Designing an antibody against a Rap1a/Tai family immunity protein

The target is a Rap1a/Tai family immunity protein from Alphaproteobacteria, possibly just one domain of it. The site is a mostly helical surface with a short loop, and the binder is an antibody Fv.

Target sequence: MKKLALMLALAGGPAAAQMITANELYDICAQTTDVEVAECYAYATGAHEAFSDAGRLGGLDKYCPPREASNAEIPRLFGQYLRQNQNTADWGASTVIYLALLDAYPCQ

Starting binder: VH: QVQLVQSGAEVKKPGSSVKVSCKASGGSLLDRAVSWVRQAPGQGLEWMGGINHIIGEINYAQKFQGRVTITADESTSTAYMELSSLRSEDTAVYYCARGGKDTPNAFDIWGQGTMVTVSS VL: DIQMTQSPSTLSASVGDRVTITCRASRDISNYLAWYQQKPGKAPKLLIYLASTLQSGVPSRFSGSGSGTEFTLTISSLQPDDFATYYCQQYINRTPLTFGGGTKVEIK

Structure prediction before any mutation:
Amino acid sequence: MKKLALMLALAGGPAAAQMITANELYDICAQTTDVEVAECYAYATGAHEAFSDAGRLGGLDKYCPPREASNAEIPRLFGQYLRQNQNTADWGASTVIYLALLDAYPCQ
Amino acid sequence: QVQLVQSGAEVKKPGSSVKVSCKASGGSLLDRAVSWVRQAPGQGLEWMGGINHIIGEINYAQKFQGRVTITADESTSTAYMELSSLRSEDTAVYYCARGGKDTPNAFDIWGQGTMVTVSS
Amino acid sequence: DIQMTQSPSTLSASVGDRVTITCRASRDISNYLAWYQQKPGKAPKLLIYLASTLQSGVPSRFSGSGSGTEFTLTISSLQPDDFATYYCQQYINRTPLTFGGGTKVEIK
Repeated sequence: MKKLALMLALAGGPAAAQMITANELYDICAQTTDVEVAECYAYATGAHEAFSDAGRLGGLDKYCPPREASNAEIPRLFGQYLRQNQNTADWGASTVIYLALLDAYPCQ
Repeated sequence: QVQLVQSGAEVKKPGSSVKVSCKASGGSLLDRAVSWVRQAPGQGLEWMGGINHIIGEINYAQKFQGRVTITADESTSTAYMELSSLRSEDTAVYYCARGGKDTPNAFDIWGQGTMVTVSS
Repeated sequence: DIQMTQSPSTLSASVGDRVTITCRASRDISNYLAWYQQKPGKAPKLLIYLASTLQSGVPSRFSGSGSGTEFTLTISSLQPDDFATYYCQQYINRTPLTFGGGTKVEIK
């Protein structure tokens, strides 16, 4: 069922990312197959790039990754945030990634 | 071909600790979840805990909670399991294991095992 | 925690026999079940994952079936190499992993 739900979300076209909850992304990232690992990193990196652009254009509050930060850290920050903020489990996964990045990378 | 290489056999006294290492040869270790499984002589397999470095999750079996610590060193691609307050019933072979590209927590690659003997 | 009950604990069989081993989960684990073969002094070897998917390099005489709480491993024609102990293992997300107690397949 979980793989079918993911496939339906991906097949749903633009903005289908809102159909994937934080819990569902967490489960994808927790699987360590090549496919799920690739999906996990692609989703997290895509969300980061979109929110970084929105922040640069003034549409959202910014976060400020340090120069040495790696996109490979984003799933870990997401996982840590979700475990500490269980009330967000049914929220959109991209929203929770954004909150995780705000929490991890405050601007000075 | 990825192989998991574990540290050598150990003889320990009751009350002490043991730390077993597990390193990938021919590939990376920490881009997969890594689990620790033990087997006492003549007994079945028993999951102790695991680490998923991708999402930063460490889980322990309830039986070992408080005595086991699982860590990883990304720079050396090495996982560690430390078991404290050793007792004679902790005498076992300790395996590290990981899933393959299509087998998430179904372990297709196992270390050779590390015999830990706890005796006075 | 999810209890995995494996039966029989010991099974005597001859080369050429059809062998069936069962595994029951205390809760619904969907198809997140693996089967392992272990010979004395060796690490376990993965035979089947996702209840019915044959691991690469495993002979086609091995097959798995089931979903939910009841699962079977079948060896269609037992070979000398198949005398070993077999374990089931559940790996449904968000739960501690657990193994069945094992089934020793012995020469009759």

HC and LC mark the binder's heavy and light chains, each numbered sequentially, and residues without a chain label belong to the target. The site spans helical residues from Asn23 to Tyr41 and from Pro75 to Arg83, along with the loop Gln31 to Thr33. All structures and outcomes here are computed predictions about the interface, not measurements. Each step mutates the current lead, which at first is the starting binder.

Step 1. HC Leu29Ile alters a CDR-H1 residue that has no steady contact with the target. The variant's predicted association is disfavored relative to the current lead. The isoleucine makes no steady contact either, but HC Lys101 stops packing against Asp34 while HC Pro104 gains Thr32. The effect is probably indirect, perhaps through loop shape.

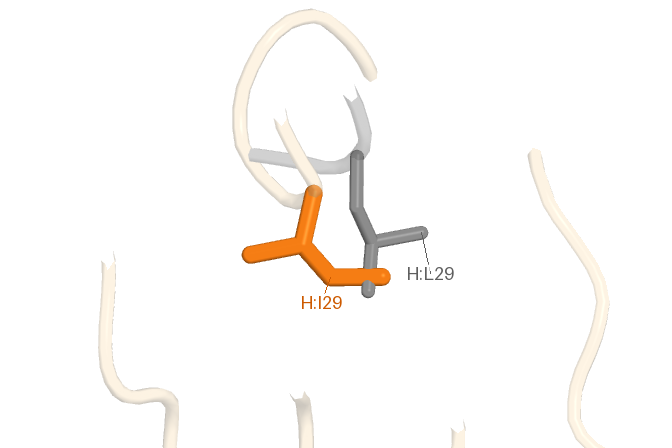
HC Leu29Ile, with the old binder laid onto the new pose; close-ups show old side chains in gray, new ones in orange and target residues in blue, though none is near enough here. These views use one predicted model apiece and draw its polar contacts as dashes; a bond that most other predictions lack is treated as absent in the text.

Step 2. HC Asp31Tyr replaces a CDR-H1 residue that only grazes Thr32 and Val37. With this mutation, the modelled complex seems far more loosely bound. No reliable pose emerges, so the cause is uncertain, but a position with little contact may still lack room for an aromatic ring.

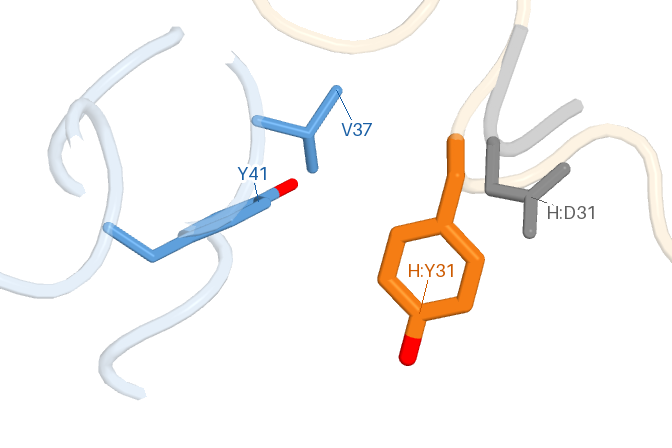
HC Asp31Tyr with the target's Val37 and Tyr41.

Step 3. HC Ile54Val, HC Ile55Asn and HC Lys101Gly come together. In CDR-H2, HC Ile54 rests against Val37 and Tyr41 and shares a backbone hydrogen bond with Arg76, while HC Ile55 covers Tyr26, Cys29 and Ala30 and bonds to Arg83 through its backbone. In CDR-H3, HC Lys101 lies against Asp34, their backbones hydrogen-bonded. This variant is predicted to bind far worse. It cannot be placed with confidence, and lost nonpolar surface at all three positions is a plausible cause.

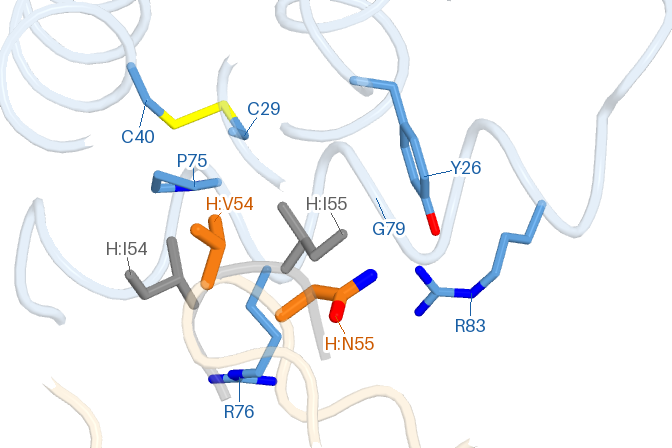
HC Ile54Val and HC Ile55Asn, laid onto the earlier design's pose, with target residues including Tyr26, Cys29 and Arg76.

Step 4. HC Ala33Tyr, HC Ile54Thr and HC Glu57Leu change a light touch on Thr32, the packing against Val37 and Tyr41, and a residue that lies against Tyr26 and hydrogen-bonds to it. Predicted association is strongly disfavored relative to the current lead. The pose is unresolved. Crowding by tyrosine or a polar threonine in a nonpolar spot could each be responsible.

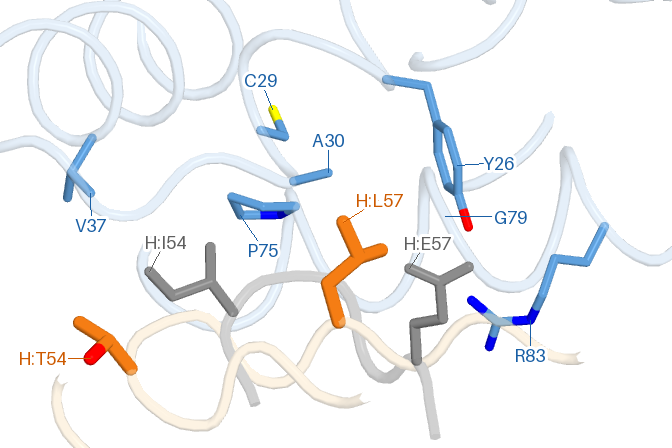
HC Glu57Leu and HC Ile54Thr with target residues including Tyr26, Val37 and Arg83.

Step 5. HC Ile54Tyr and HC Lys101Asp, at the contacts with Val37, Tyr41 and Asp34, are joined by LC Arg94Asn. This CDR-L3 arginine hydrogen-bonds to Asn23, leans on Tyr26 and forms a salt bridge with Asp27. The modelled complex seems much more loosely bound, with no dependable pose. Charge may contribute, since the variant removes two positive residues near target aspartates and adds a negative one.

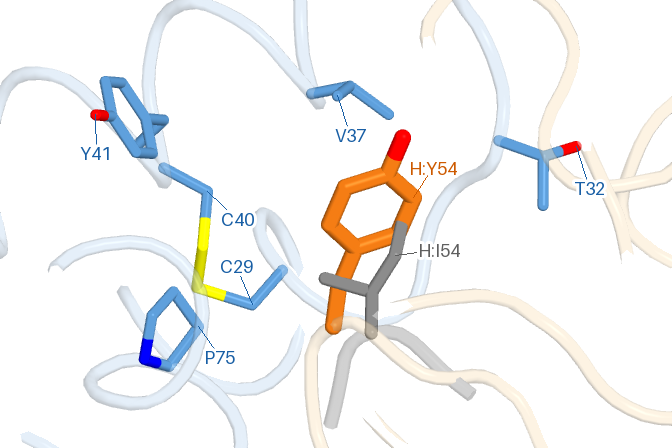
HC Ile54Tyr with target residues including Val37, Cys40 and Tyr41.

Step 6. HC Ile54Phe and HC Ile55Leu reshape the pair covering Val37, Tyr41, Tyr26, Cys29 and Ala30, while LC Asn93Asp alters a hydrogen-bond partner of Gln31. The prediction is for far worse binding, and the binder's placement is uncertain. Both HC residues stay hydrophobic, so their shape may matter, although the new charge near Asp27 could also explain the result.

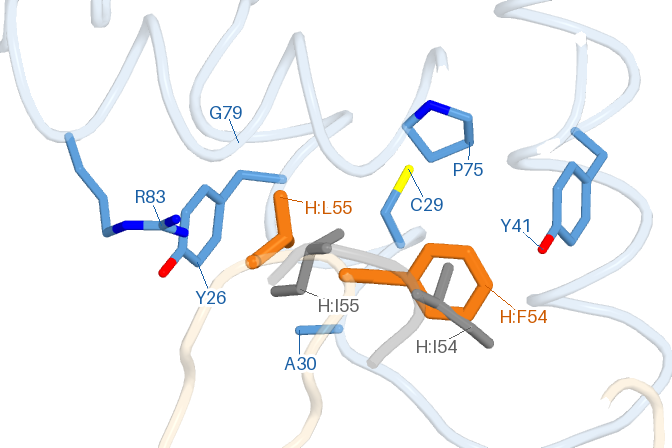
HC Ile55Leu and HC Ile54Phe with target residues including Tyr26, Cys29 and Tyr41.

Step 7. HC Ala33Thr, HC Lys101Pro and LC Ile92Val change, respectively, a residue grazing Thr32, the partner of Asp34 and a residue with no steady contact. Predicted association is favored, and this variant becomes the current lead. The proline keeps both the packing and the backbone bond with Asp34, so that contact does not need lysine's charge. The threonine brushes Ala30 and Thr32, the valine stays out of contact, and HC Ile55 trades Ala30 for Phe78 and Gly79. Proline may steady the loop, but no mutation can be credited alone.

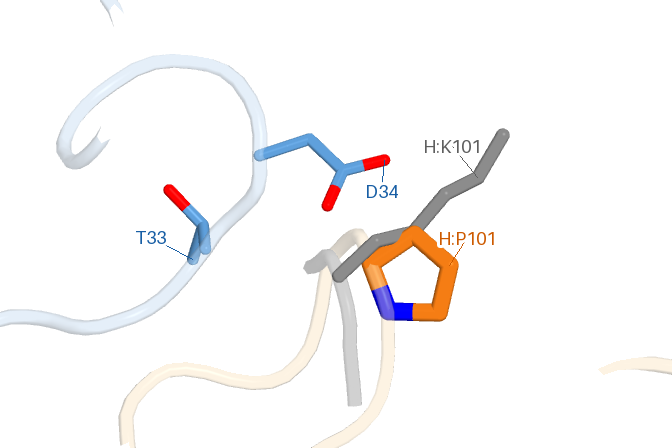
HC Lys101Pro with the target's Thr33 and Asp34.

Step 8. HC Asn52Tyr, HC Ile54Leu and HC Ile55Leu all fall in CDR-H2. The asparagine now skims Cys29, Ala30 and Thr32, while the isoleucines cover Val37 and Tyr41, and Tyr26, Cys29, Phe78 and Gly79. The computed complex seems far more loosely bound, and no trustworthy pose is found. The tyrosine may be too large, or leucine, which branches farther from the backbone than isoleucine, may fit poorly.

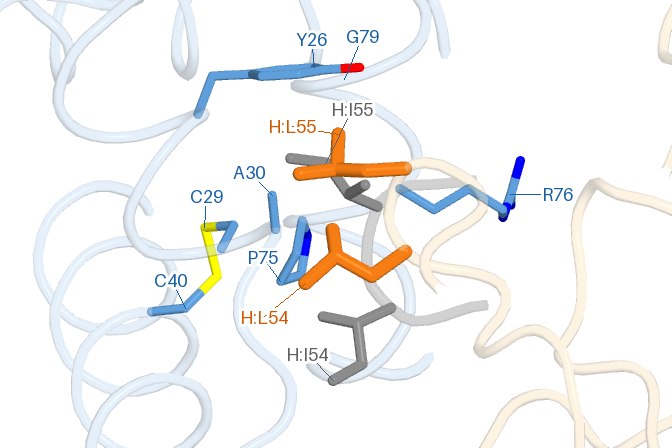
HC Ile55Leu and HC Ile54Leu with target residues including Tyr26, Cys29 and Gly79.

Step 9. HC Ile55Val removes a single carbon from the side chain touching Tyr26, Cys29, Phe78 and Gly79. This variant is expected to bind worse. Valine keeps Tyr26, Cys29 and the backbone bond to Arg83 but loses Phe78 and Gly79, while HC Ile54 picks up Cys29. The extra carbon probably helps fill the space between the helices.

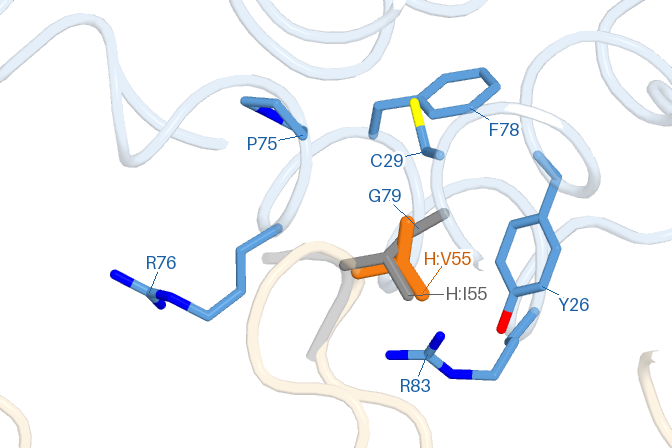
HC Ile55Val with target residues including Tyr26, Cys29, Phe78 and Gly79.

Step 10. HC Arg32Ser shortens a CDR-H1 residue that forms a salt bridge with Asp34, lies against Thr32 and hydrogen-bonds to its backbone. Association is predicted to be strongly disfavored relative to the current lead. Serine retains only a faint contact with Thr32. Because this mutation stands alone, it is good evidence that arginine's reach and charge matter here.

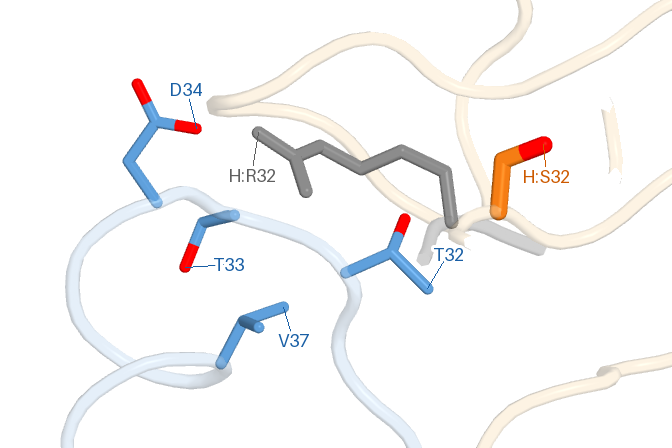
HC Arg32Ser with the target's Thr32, Thr33, Asp34 and Val37.

Step 11. HC Pro104Gly removes a CDR-H3 ring that sits against Gln31 and Thr33. The modelled complex seems more tightly bound, making this the current lead. Glycine only brushes Thr32 and Thr33, and HC Ile55 returns to Ala30, leaving Phe78 and Gly79. These contacts do not explain the gain; a more flexible backbone may let CDR-H3 settle against the target's loop.

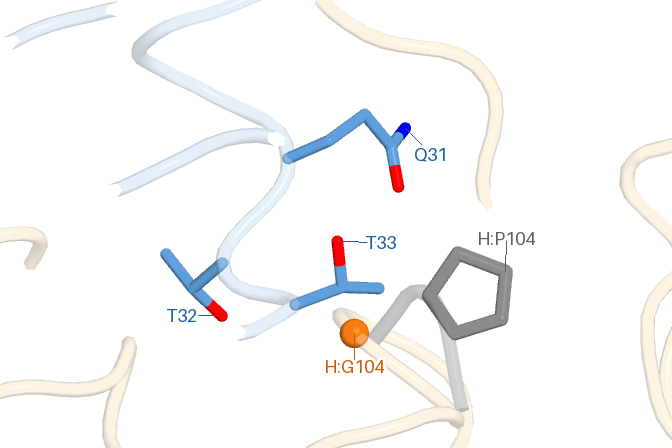
HC Pro104Gly with the target's Gln31, Thr32 and Thr33.

Step 12. HC Glu57Ala trims the CDR-H2 side chain that touches and hydrogen-bonds to Tyr26. Predicted binding is about the same, and the current lead keeps its glutamate. Alanine just grazes Tyr26 and Arg83, while HC Asn52 regains a hydrogen bond to the Ala30 backbone. That bond may compensate, or the glutamate may gain little over bonding to water.

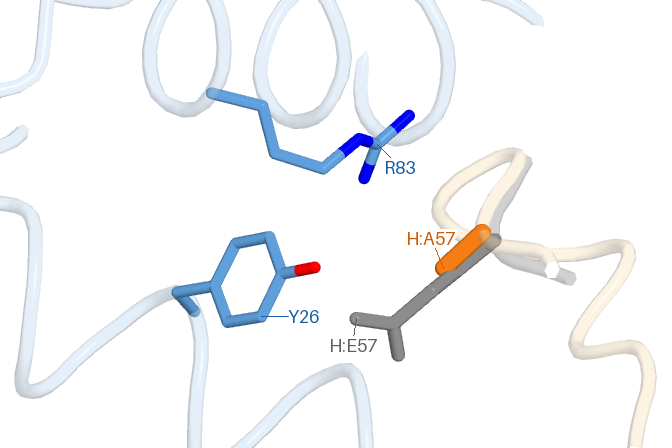
HC Glu57Ala with the target's Tyr26 and Arg83.

Step 13. HC Thr33Val, HC Gly56Leu and HC Thr103Ser change a residue grazing Ala30 and Thr32, a CDR-H2 glycine whose backbone bonds to Arg83, and a residue grazing Thr33. Predicted association is favored, and all three carry forward into the current lead. Leucine keeps the Arg83 bond and adds packing against Arg76, while the other two remain marginal contacts. Hydrogen bonds also appear from HC Asn52 to the Ala30 backbone, from the HC His53 backbone to Arg76, and from HC Asn105 to Thr32. Leucine plausibly suits arginine's nonpolar stem, though its share of the gain is not isolated.

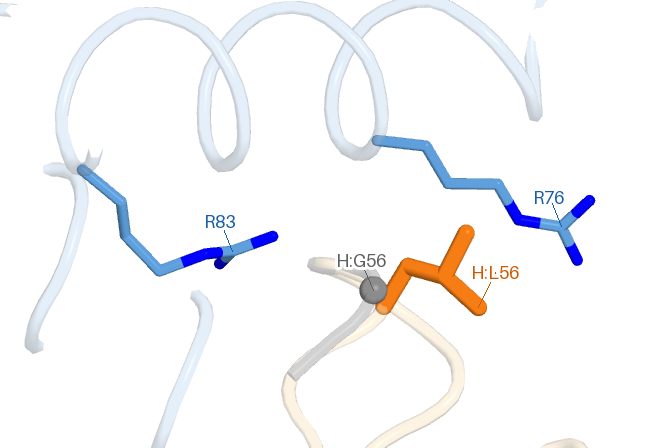
HC Gly56Leu with the target's Arg76 and Arg83.

Step 14. HC Ile55Tyr enlarges the residue covering Tyr26, Cys29 and Ala30, and comes with HC Asn105Arg and LC Asn93Gly. Both asparagines lie against Gln31; HC Asn105 hydrogen-bonds to Thr32 and the Ala30 backbone, and LC Asn93 to Asp27 and Gln31. The modelled complex seems far more loosely bound. Tyrosine reaches Pro75 and Gly79 as well, but arginine keeps only the Gln31 packing and glycine only a backbone bond to Asp27. CDR-H2 loses hydrogen bonds to Ala30, Arg76 and Arg83. These losses probably outweigh the added packing and a new salt bridge from HC Glu57 to Arg83.

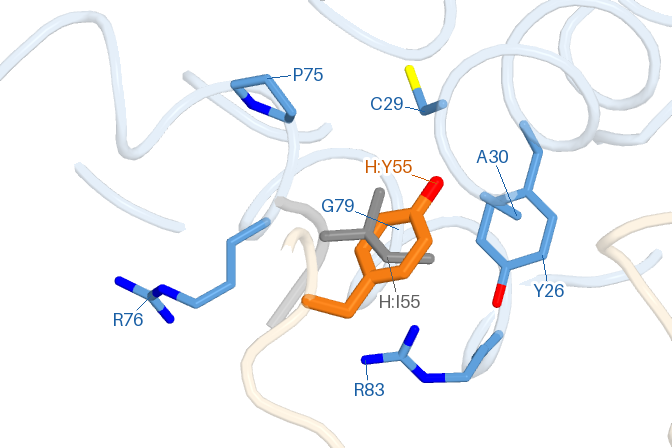
HC Ile55Tyr with target residues including Tyr26, Pro75, Gly79 and Arg83.

Step 15. HC Leu56Ile alters the residue lying against Arg76, while HC Asn105Ser and LC Asn93Leu replace the same two asparagines around Gln31. This variant is predicted to bind far worse. Isoleucine preserves leucine's contacts, but serine hardly reaches Gln31, and the LC leucine touches Asp27, Ala30 and Gln31 without hydrogen bonds. The HC His53 bond to Arg76 also disappears. As in step 14, losing the asparagines' polar network is a likely cause.

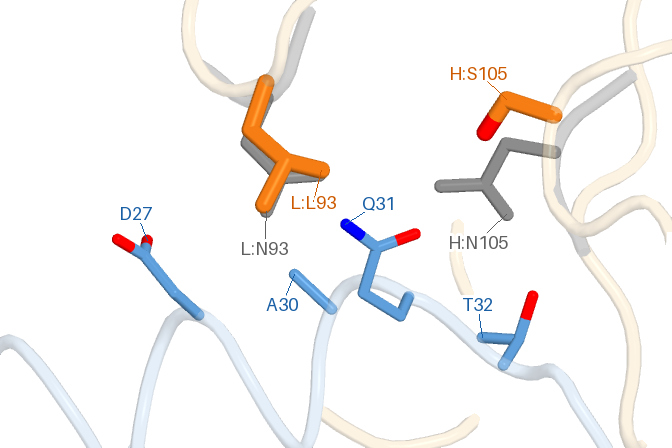
LC Asn93Leu and HC Asn105Ser with the target's Asp27, Ala30, Gln31 and Thr32.

The best design overall is the lead from step 13, predicted to bind far better than the start, with a confidently modelled interface. It carries HC Ala33Val, HC Gly56Leu, HC Lys101Pro, HC Thr103Ser, HC Pro104Gly and LC Ile92Val.

Final binder: VH: QVQLVQSGAEVKKPGSSVKVSCKASGGSLLDRVVSWVRQAPGQGLEWMGGINHIILEINYAQKFQGRVTITADESTSTAYMELSSLRSEDTAVYYCARGGPDSGNAFDIWGQGTMVTVSS VL: DIQMTQSPSTLSASVGDRVTITCRASRDISNYLAWYQQKPGKAPKLLIYLASTLQSGVPSRFSGSGSGTEFTLTISSLQPDDFATYYCQQYVNRTPLTFGGGTKVEIK

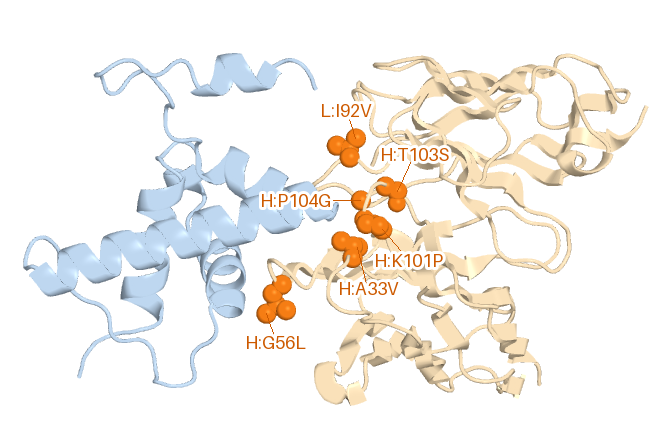
The final complex, with the target in pale blue, the binder in pale orange and side chains that differ from the start as orange spheres.

For this target, the predictions favor a nonpolar CDR-H2 tip supported by polar contacts. HC Ile54 covers Val37 and Tyr41, HC Ile55 covers Tyr26, Cys29 and Ala30, and HC Leu56 lies against Arg76. Every replacement of either isoleucine fares worse, though only HC Ile55Val is tested alone. Asp34 favors a long, positive partner at HC Arg32, and the region around Gln31 appears to favor the amides of HC Asn105 and LC Asn93. LC Arg94 pairs with Asp27, but its contribution is not isolated. In CDR-H3, glycine is favored over proline at HC 104 and proline is accommodated at HC 101, while the HC Glu57 side chain seems dispensable. The predictions argue against shrinking HC Arg32 or HC Ile55, placing bulky aromatics at HC 31 or in the CDR-H2 tip, and giving up the hydrogen bonds around Gln31.